# Designing a nanobody against ribosomal protein uL29

How does a binder grip a helical surface covered in charges and amides? Water already serves those groups well, so burying them has a cost that new contacts must repay. That is the problem posed by large ribosomal subunit protein uL29 from an unclassified member of the Acidobacteriota, where a few nonpolar side chains lie among many polar ones.

Here is the target: MKADQLRELTEAELDVQLRDAETQIWKIRFQGATGQTDALPKLRSLRRNMARMRTILKEKESSKAHGG

And here is the starting nanobody: QVQLVESGGGSVQAGGSLRLSCAASGSVGSILMWGWFRQAPGKEREGVAALIEVSGKTYYANSVKGRFTVSLDNAKNTVYLQMNSLKPEDTALYYCAAADDYSLRALNPRLYDYWGQGTQVTVSA

Folding the sequences together gives this model.
Amino acid sequence: MKADQLRELTEAELDVQLRDAETQIWKIRFQGATGQTDALPKLRSLRRNMARMRTILKEKESSKAHGG
Amino acid sequence: QVQLVESGGGSVQAGGSLRLSCAASGSVGSILMWGWFRQAPGKEREGVAALIEVSGKTYYANSVKGRFTVSLDNAKNTVYLQMNSLKPEDTALYYCAAADDYSLRALNPRLYDYWGQGTQVTVSA
């Protein structure tokens, strides 16, 4: 997913996506701890996606501070 | 690279049902999001149904809610679209799509990285 398309999300949407991504990471870690490894390759993709979302959320917060 | 191959399209009368399948191959381990899209002649491609992998959350266009169901078989890397109570307005070329990223705006086609060639669904009155 391109960063420009993530920037189209509102801060509220980004917060919801970040919380949902955290839930998915918990599920992967639980599955790994129980010997189920089917979703482990997705962990790298989730972490990368979350880092991108956090960066964009910070950009939006900074823009508000400057605009305010 | 990920390759997506749709199947299960065809012609049915209004009120009928079809089940579309989308088999994924290649570097499928990173996929986080699956979607079904459709495009009627002269129209823009629109989102129909989407599934967020692991969480299992699903999203549907208002026009198909209650009639279509998206599901995933992780062992086969195959996503399905069960289409019930079909209407002539559902006639379109249906595409499977996948992304190795994540978004709750899962019906936006611009968010998807990999696309199938499409399977035709024709619903006659």

Every structure and outcome we discuss is computed, and none is confirmed by experiment. Numbering runs sequentially along each chain, with no antibody scheme. Substitutions are always in the binder, and each design is built on and compared with the best so far, the template.

1. We begin in CDR2 with Glu53Trp. The glutamate lies against target Lys42 and forms a salt bridge with it. Predicted binding is greatly improved, and this design becomes the template. The tryptophan still touches Lys42 and also reaches target Gln24, while binder Val54 shifts onto target Asp20 and Leu46. A broad ring bridging these residues probably offers more than an exposed ion pair.

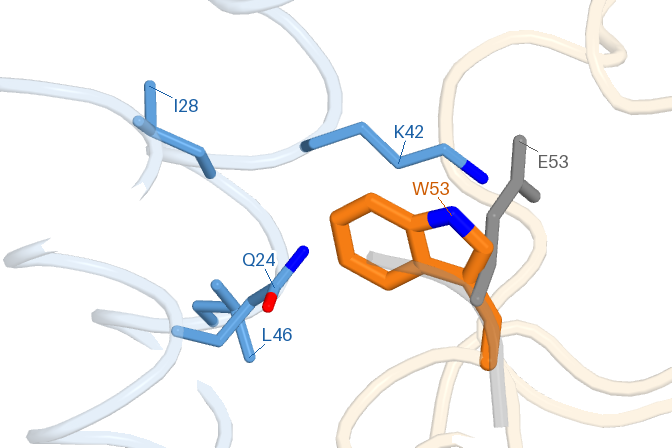
Glu53Trp, with the old side chain gray, the new one orange, and target Gln24, Ile28, Lys42 and Leu46 blue. These views use one predicted model apiece and draw its polar contacts as dashes; the text counts only contacts that most of the models share.

2. Ser30Arg + Ile31Tyr changes two CDR1 residues whose backbones hydrogen bond to target Ser45 and Lys42, respectively. Predicted binding is sharply reduced. The binder cannot be placed reliably, so we have no new contacts to read. This stretch may lack room for larger side chains, though either substitution could be responsible.

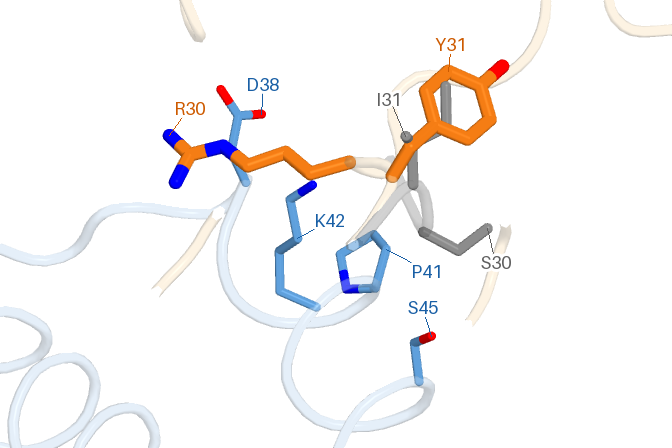
Ser30Arg + Ile31Tyr laid onto the template's pose, near target Pro41, Lys42 and Ser45.

3. In CDR3, Tyr102Phe removes a hydroxyl. The tyrosine hydrogen bonds to the backbone of target Gln17 and rests against Gln17 and Met53. Here predicted binding is reduced. Phenylalanine keeps the packing and adds target Ala21, but cannot make the side-chain hydrogen bond, which may carry some weight in this particular template.

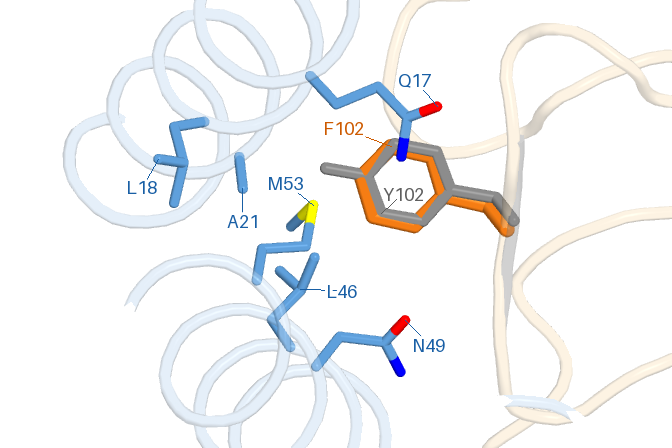
Tyr102Phe among target Gln17, Ala21, Asn49 and Met53.

4. Now consider Ser30Thr + Asn108Asp. The serine's backbone bonds to target Ser45, and the CDR3 asparagine only grazes target Gln5. The result is a large reduction in predicted binding. Threonine keeps the bond and presses against Ser45, aspartate finds no lasting partner, and binder Trp53 and Val54 lose contacts with target Gln24, Asp20 and Leu46. That disturbance of CDR2 may be the cost, but we cannot assign it to one substitution.

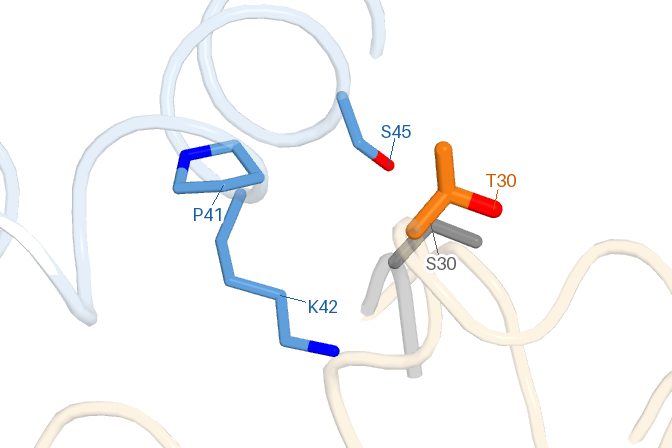
Ser30Thr beside target Pro41, Lys42 and Ser45.

5. Ser55Asp puts a charge on a CDR2 position that touches target Asp20. Predicted binding is strongly reduced. The new aspartate forms a salt bridge with target Lys27 but leaves Asp20, and binder Asp100 loses its backbone bonds to target Ser45 and Asn49. Repulsion from Asp20 plausibly shifts the binder, costing more than the salt bridge returns.

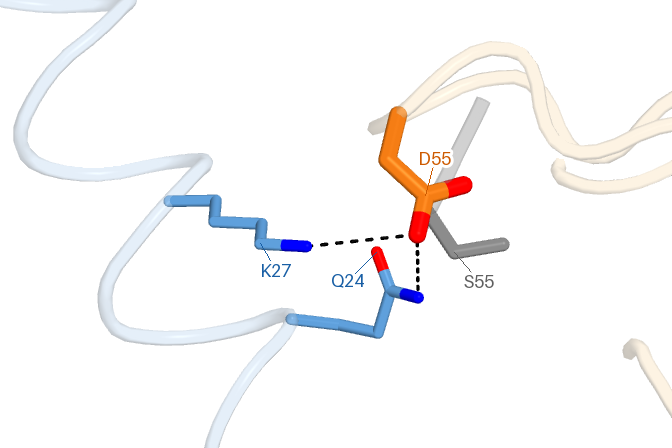
Ser55Asp near target Gln24 and Lys27, with the old binder laid onto the new pose.

6. Asp101Glu + Arg105Ala alters two charged CDR3 residues. The aspartate pairs with target Lys2 and Arg52. The arginine pairs with target Glu13, lies on Leu9 and bonds to the backbone of Glu8. Predicted binding is greatly reduced, with no dependable pose. Losing the arginine's contacts is a likely cause, although the longer acid may also fit poorly.

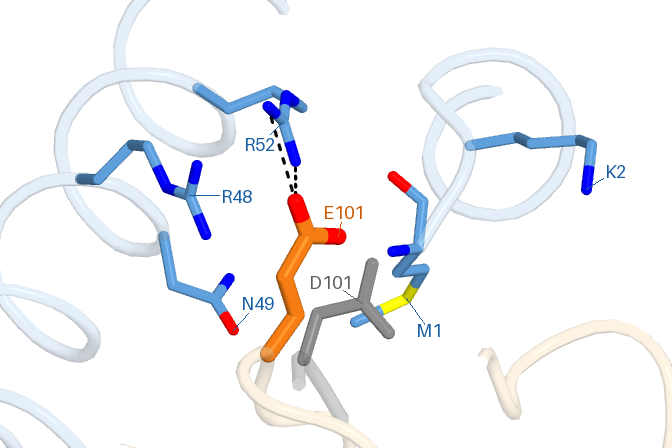
Asp101Glu near target Lys2, Asn49 and Arg52.

7. Leu32Tyr + Arg110Tyr introduces two aromatic rings. The CDR1 leucine sits against target Ser45 and Leu46, while the CDR3 arginine brushes target Met1, Gln5 and Glu8. We see a large reduction in predicted binding, and the binder's placement becomes uncertain. Crowding at the more closely packed position 32 is a reasonable guess, but the pair does not isolate it.

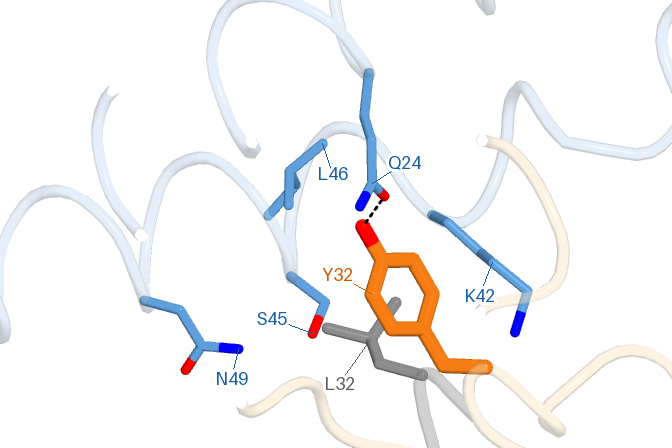
Leu32Tyr beside target Lys42, Ser45 and Leu46.

8. Ser30Gly + Ser103His replaces two serines. The first bonds through its backbone to target Ser45, and the second, in CDR3, scarcely reaches target Leu9 and Gln17. Predicted binding is improved, and both substitutions join Trp53 in the template. Glycine preserves the backbone bond. Histidine settles against target Gln5, Leu6 and Leu9 and hydrogen bonds to the Gln5 backbone. Filling that space may explain the gain, although the credit belongs to the pair.

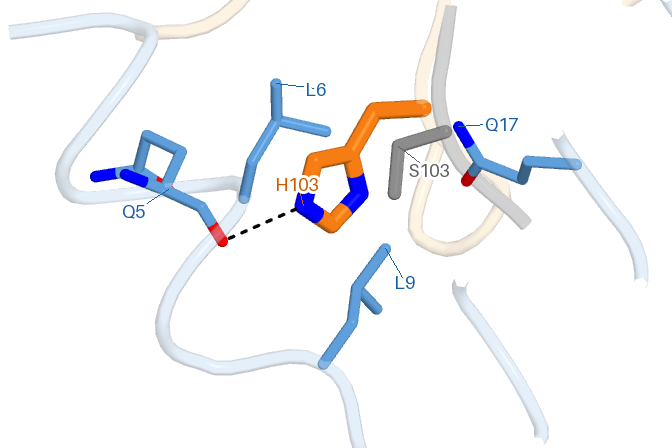
Ser103His with target Gln5, Leu6, Leu9 and Gln17.

9. Next comes Gly56Arg + Tyr102Phe. The CDR2 glycine has no stable target contact, while the tyrosine bonds to the backbone of target Gln17 and now lies against Gln17, Asn49 and Met53. Predicted binding is essentially unchanged. Arginine merely skims target Gln24. Phenylalanine retains the packing, adds target Ala21 and bonds to Gln17 through its own backbone, perhaps offsetting the missing hydroxyl.

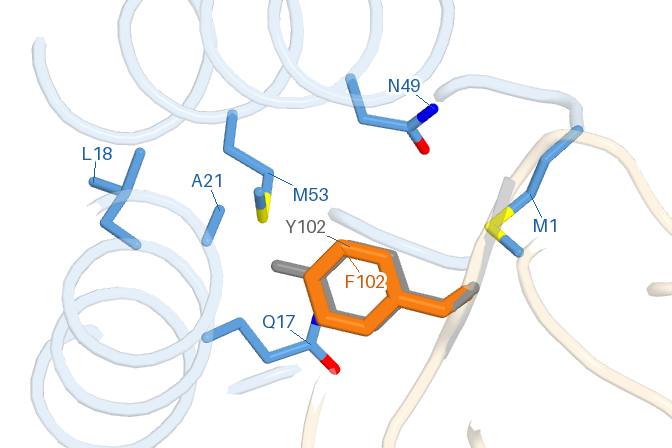
Tyr102Phe in the paired design, with target Gln17, Ala21, Asn49 and Met53.

10. Gly29Lys + Asn108Leu replaces a CDR1 glycine that lightly touches target Pro41 and Lys42, and an asparagine that now hydrogen bonds to target Gln5. Predicted binding is sharply reduced. Lysine meets Pro41 and makes a backbone bond to Lys42, leucine has no settled contact, and CDR2 rearranges, with binder Val54 and Ser55 leaving target Asp20. A side chain at 29 may displace the loops, though the leucine could contribute.

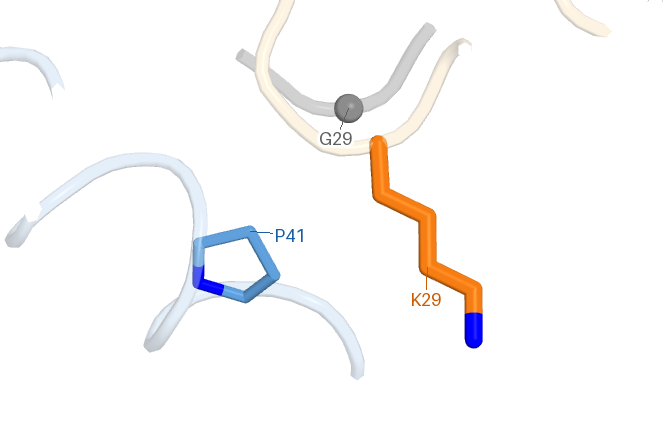
Gly29Lys next to target Pro41.

11. Tyr102Lys exchanges the ring lying against target Gln17, Asn49 and Met53 for a flexible, charged chain. Predicted binding is greatly reduced, and no trustworthy pose emerges. Lysine probably cannot reproduce the ring's packing, and its charge would be costly to bury in this partly nonpolar patch.

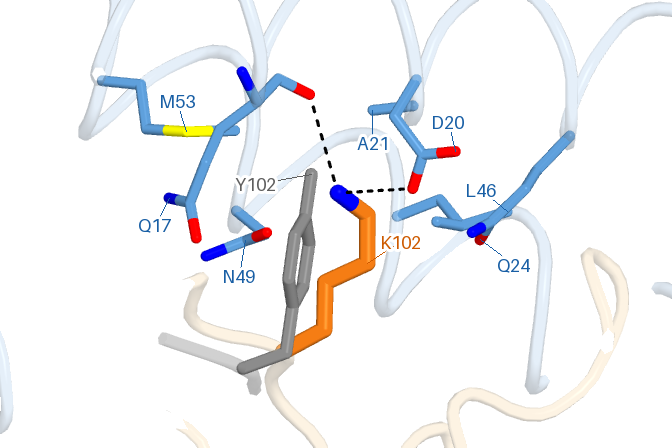
Tyr102Lys among target Gln17, Ala21, Leu46, Asn49 and Met53.

12. Tyr102Phe now appears alone on the current template, removing the hydroxyl that bonds to the backbone of target Gln17. This leaves predicted binding about unchanged. The ring touches target Gln17, Ala21, Asn49 and Met53, as in design 9. Set beside design 3 and the lysine, this suggests that the ring matters most and that the hydroxyl's value depends on its surroundings.

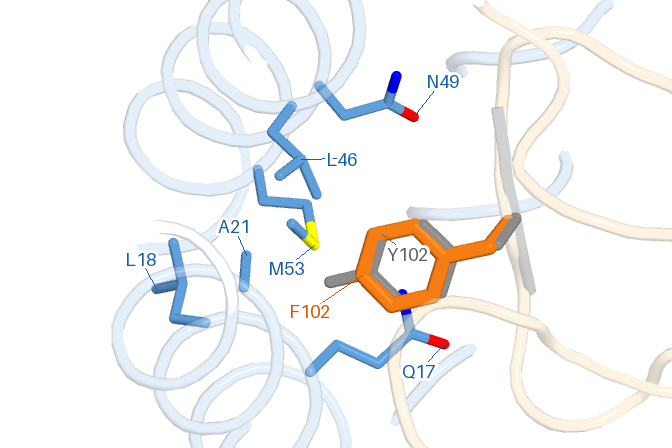
Tyr102Phe with target Gln17, Leu18, Ala21, Asn49 and Met53.

13. Leu104Glu changes a CDR3 residue that rests on target Glu13 and Gln17 and bonds to Gln17 through its backbone. Predicted binding is effectively unchanged. Glutamate keeps both interactions with Gln17, despite sitting near the like charge of target Asp20. The backbone may matter more here than the side chain.

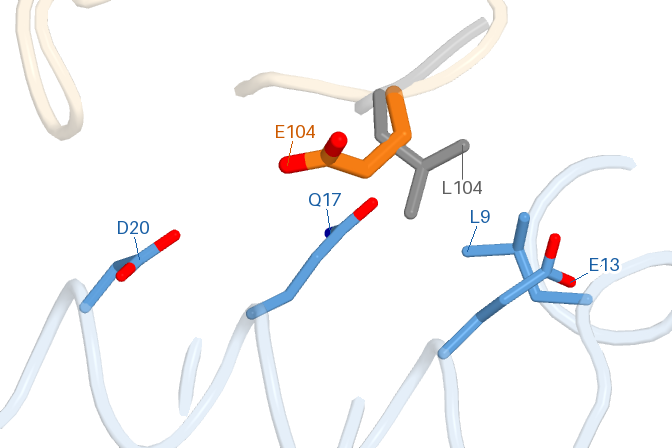
Leu104Glu near target Glu13, Gln17 and Asp20.

14. Asn108Ser + Arg110Asn shortens two residues near target Gln5, which the asparagine hydrogen bonds to and the arginine only grazes. We find predicted binding roughly unchanged. Serine loses the bond, and the new asparagine brushes target Met1 and Gln5. Both positions appear peripheral.

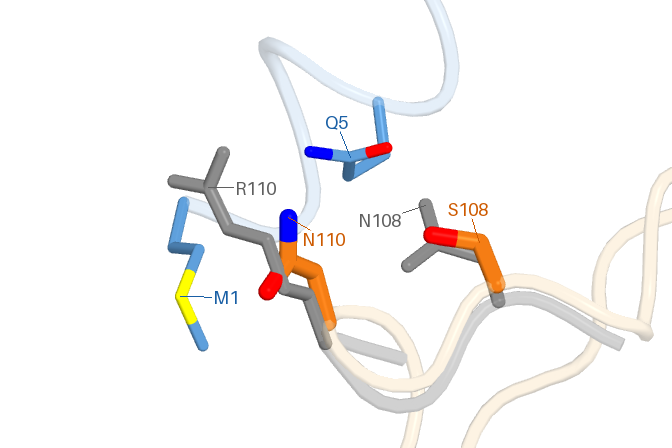
Asn108Ser + Arg110Asn beside target Met1 and Gln5.

15. Asp113Gly removes a CDR3 side chain that forms a salt bridge with target Lys2. Predicted binding stays about the same. Glycine makes no lasting contact, and binder Asn108 also loses its bond to target Gln5. The bridge may be dispensable because binder Asp101 also pairs with Lys2.

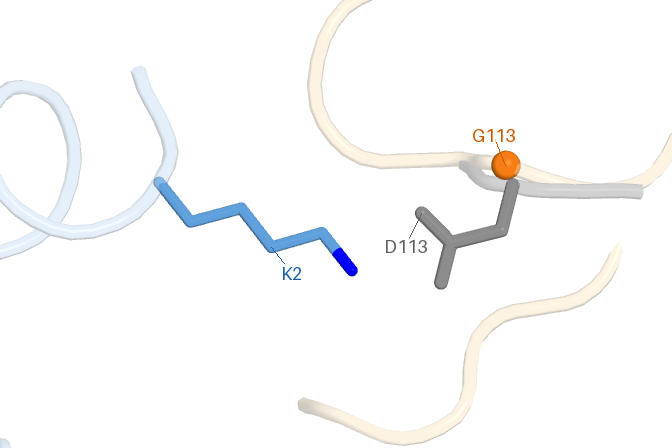
Asp113Gly near target Lys2.

16. Gly29Ile places a branched side chain where glycine just reaches target Pro41 and Lys42. Predicted binding is strongly reduced. Without a reliable pose, contacts cannot tell us why. Together with design 10, the result suggests that this position needs glycine's small size or backbone freedom.

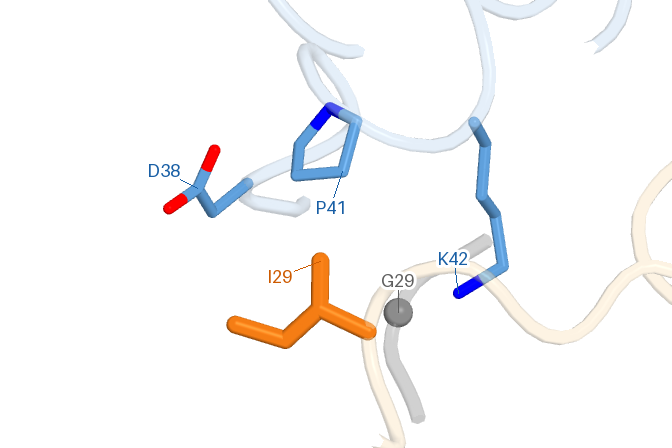
Gly29Ile beside target Asp38, Pro41 and Lys42.

The best overall is design 8, carrying Ser30Gly + Glu53Trp + Ser103His. Its predicted binding is greatly improved over the start, and its modelled interface is moderately confident.

Here is its sequence: QVQLVESGGGSVQAGGSLRLSCAASGSVGGILMWGWFRQAPGKEREGVAALIWVSGKTYYANSVKGRFTVSLDNAKNTVYLQMNSLKPEDTALYYCAAADDYHLRALNPRLYDYWGQGTQVTVSA

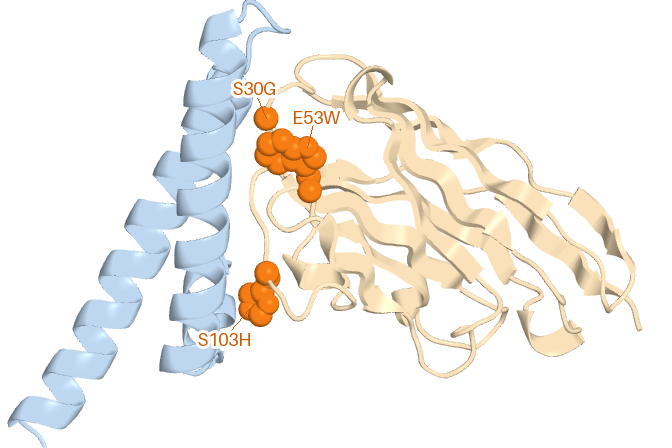
The whole final complex, with the target pale blue, the binder pale orange and the side chains that differ from the start as orange spheres.

So what does this target want from a binder? The predictions favor rings on its partly nonpolar patches: tryptophan at binder position 53 across target Gln24 and Lys42, and tyrosine at 102 against target Gln17, Asn49 and Met53, where phenylalanine also serves in the final template. They favor histidine at 103 against target Gln5, Leu6 and Leu9, together with glycine at 30. They also support keeping binder Leu32 for packing, and Asp101 and Arg105 opposite complementary charges, although that evidence comes from paired substitutions.

Binder positions 104, 108, 110 and 113 each tolerate at least one change in the models. The changes to avoid, on these predictions, are added bulk in CDR1 from 29 to 32, an acid at 55 beside target Asp20, and a flexible charged chain in place of the ring at 102.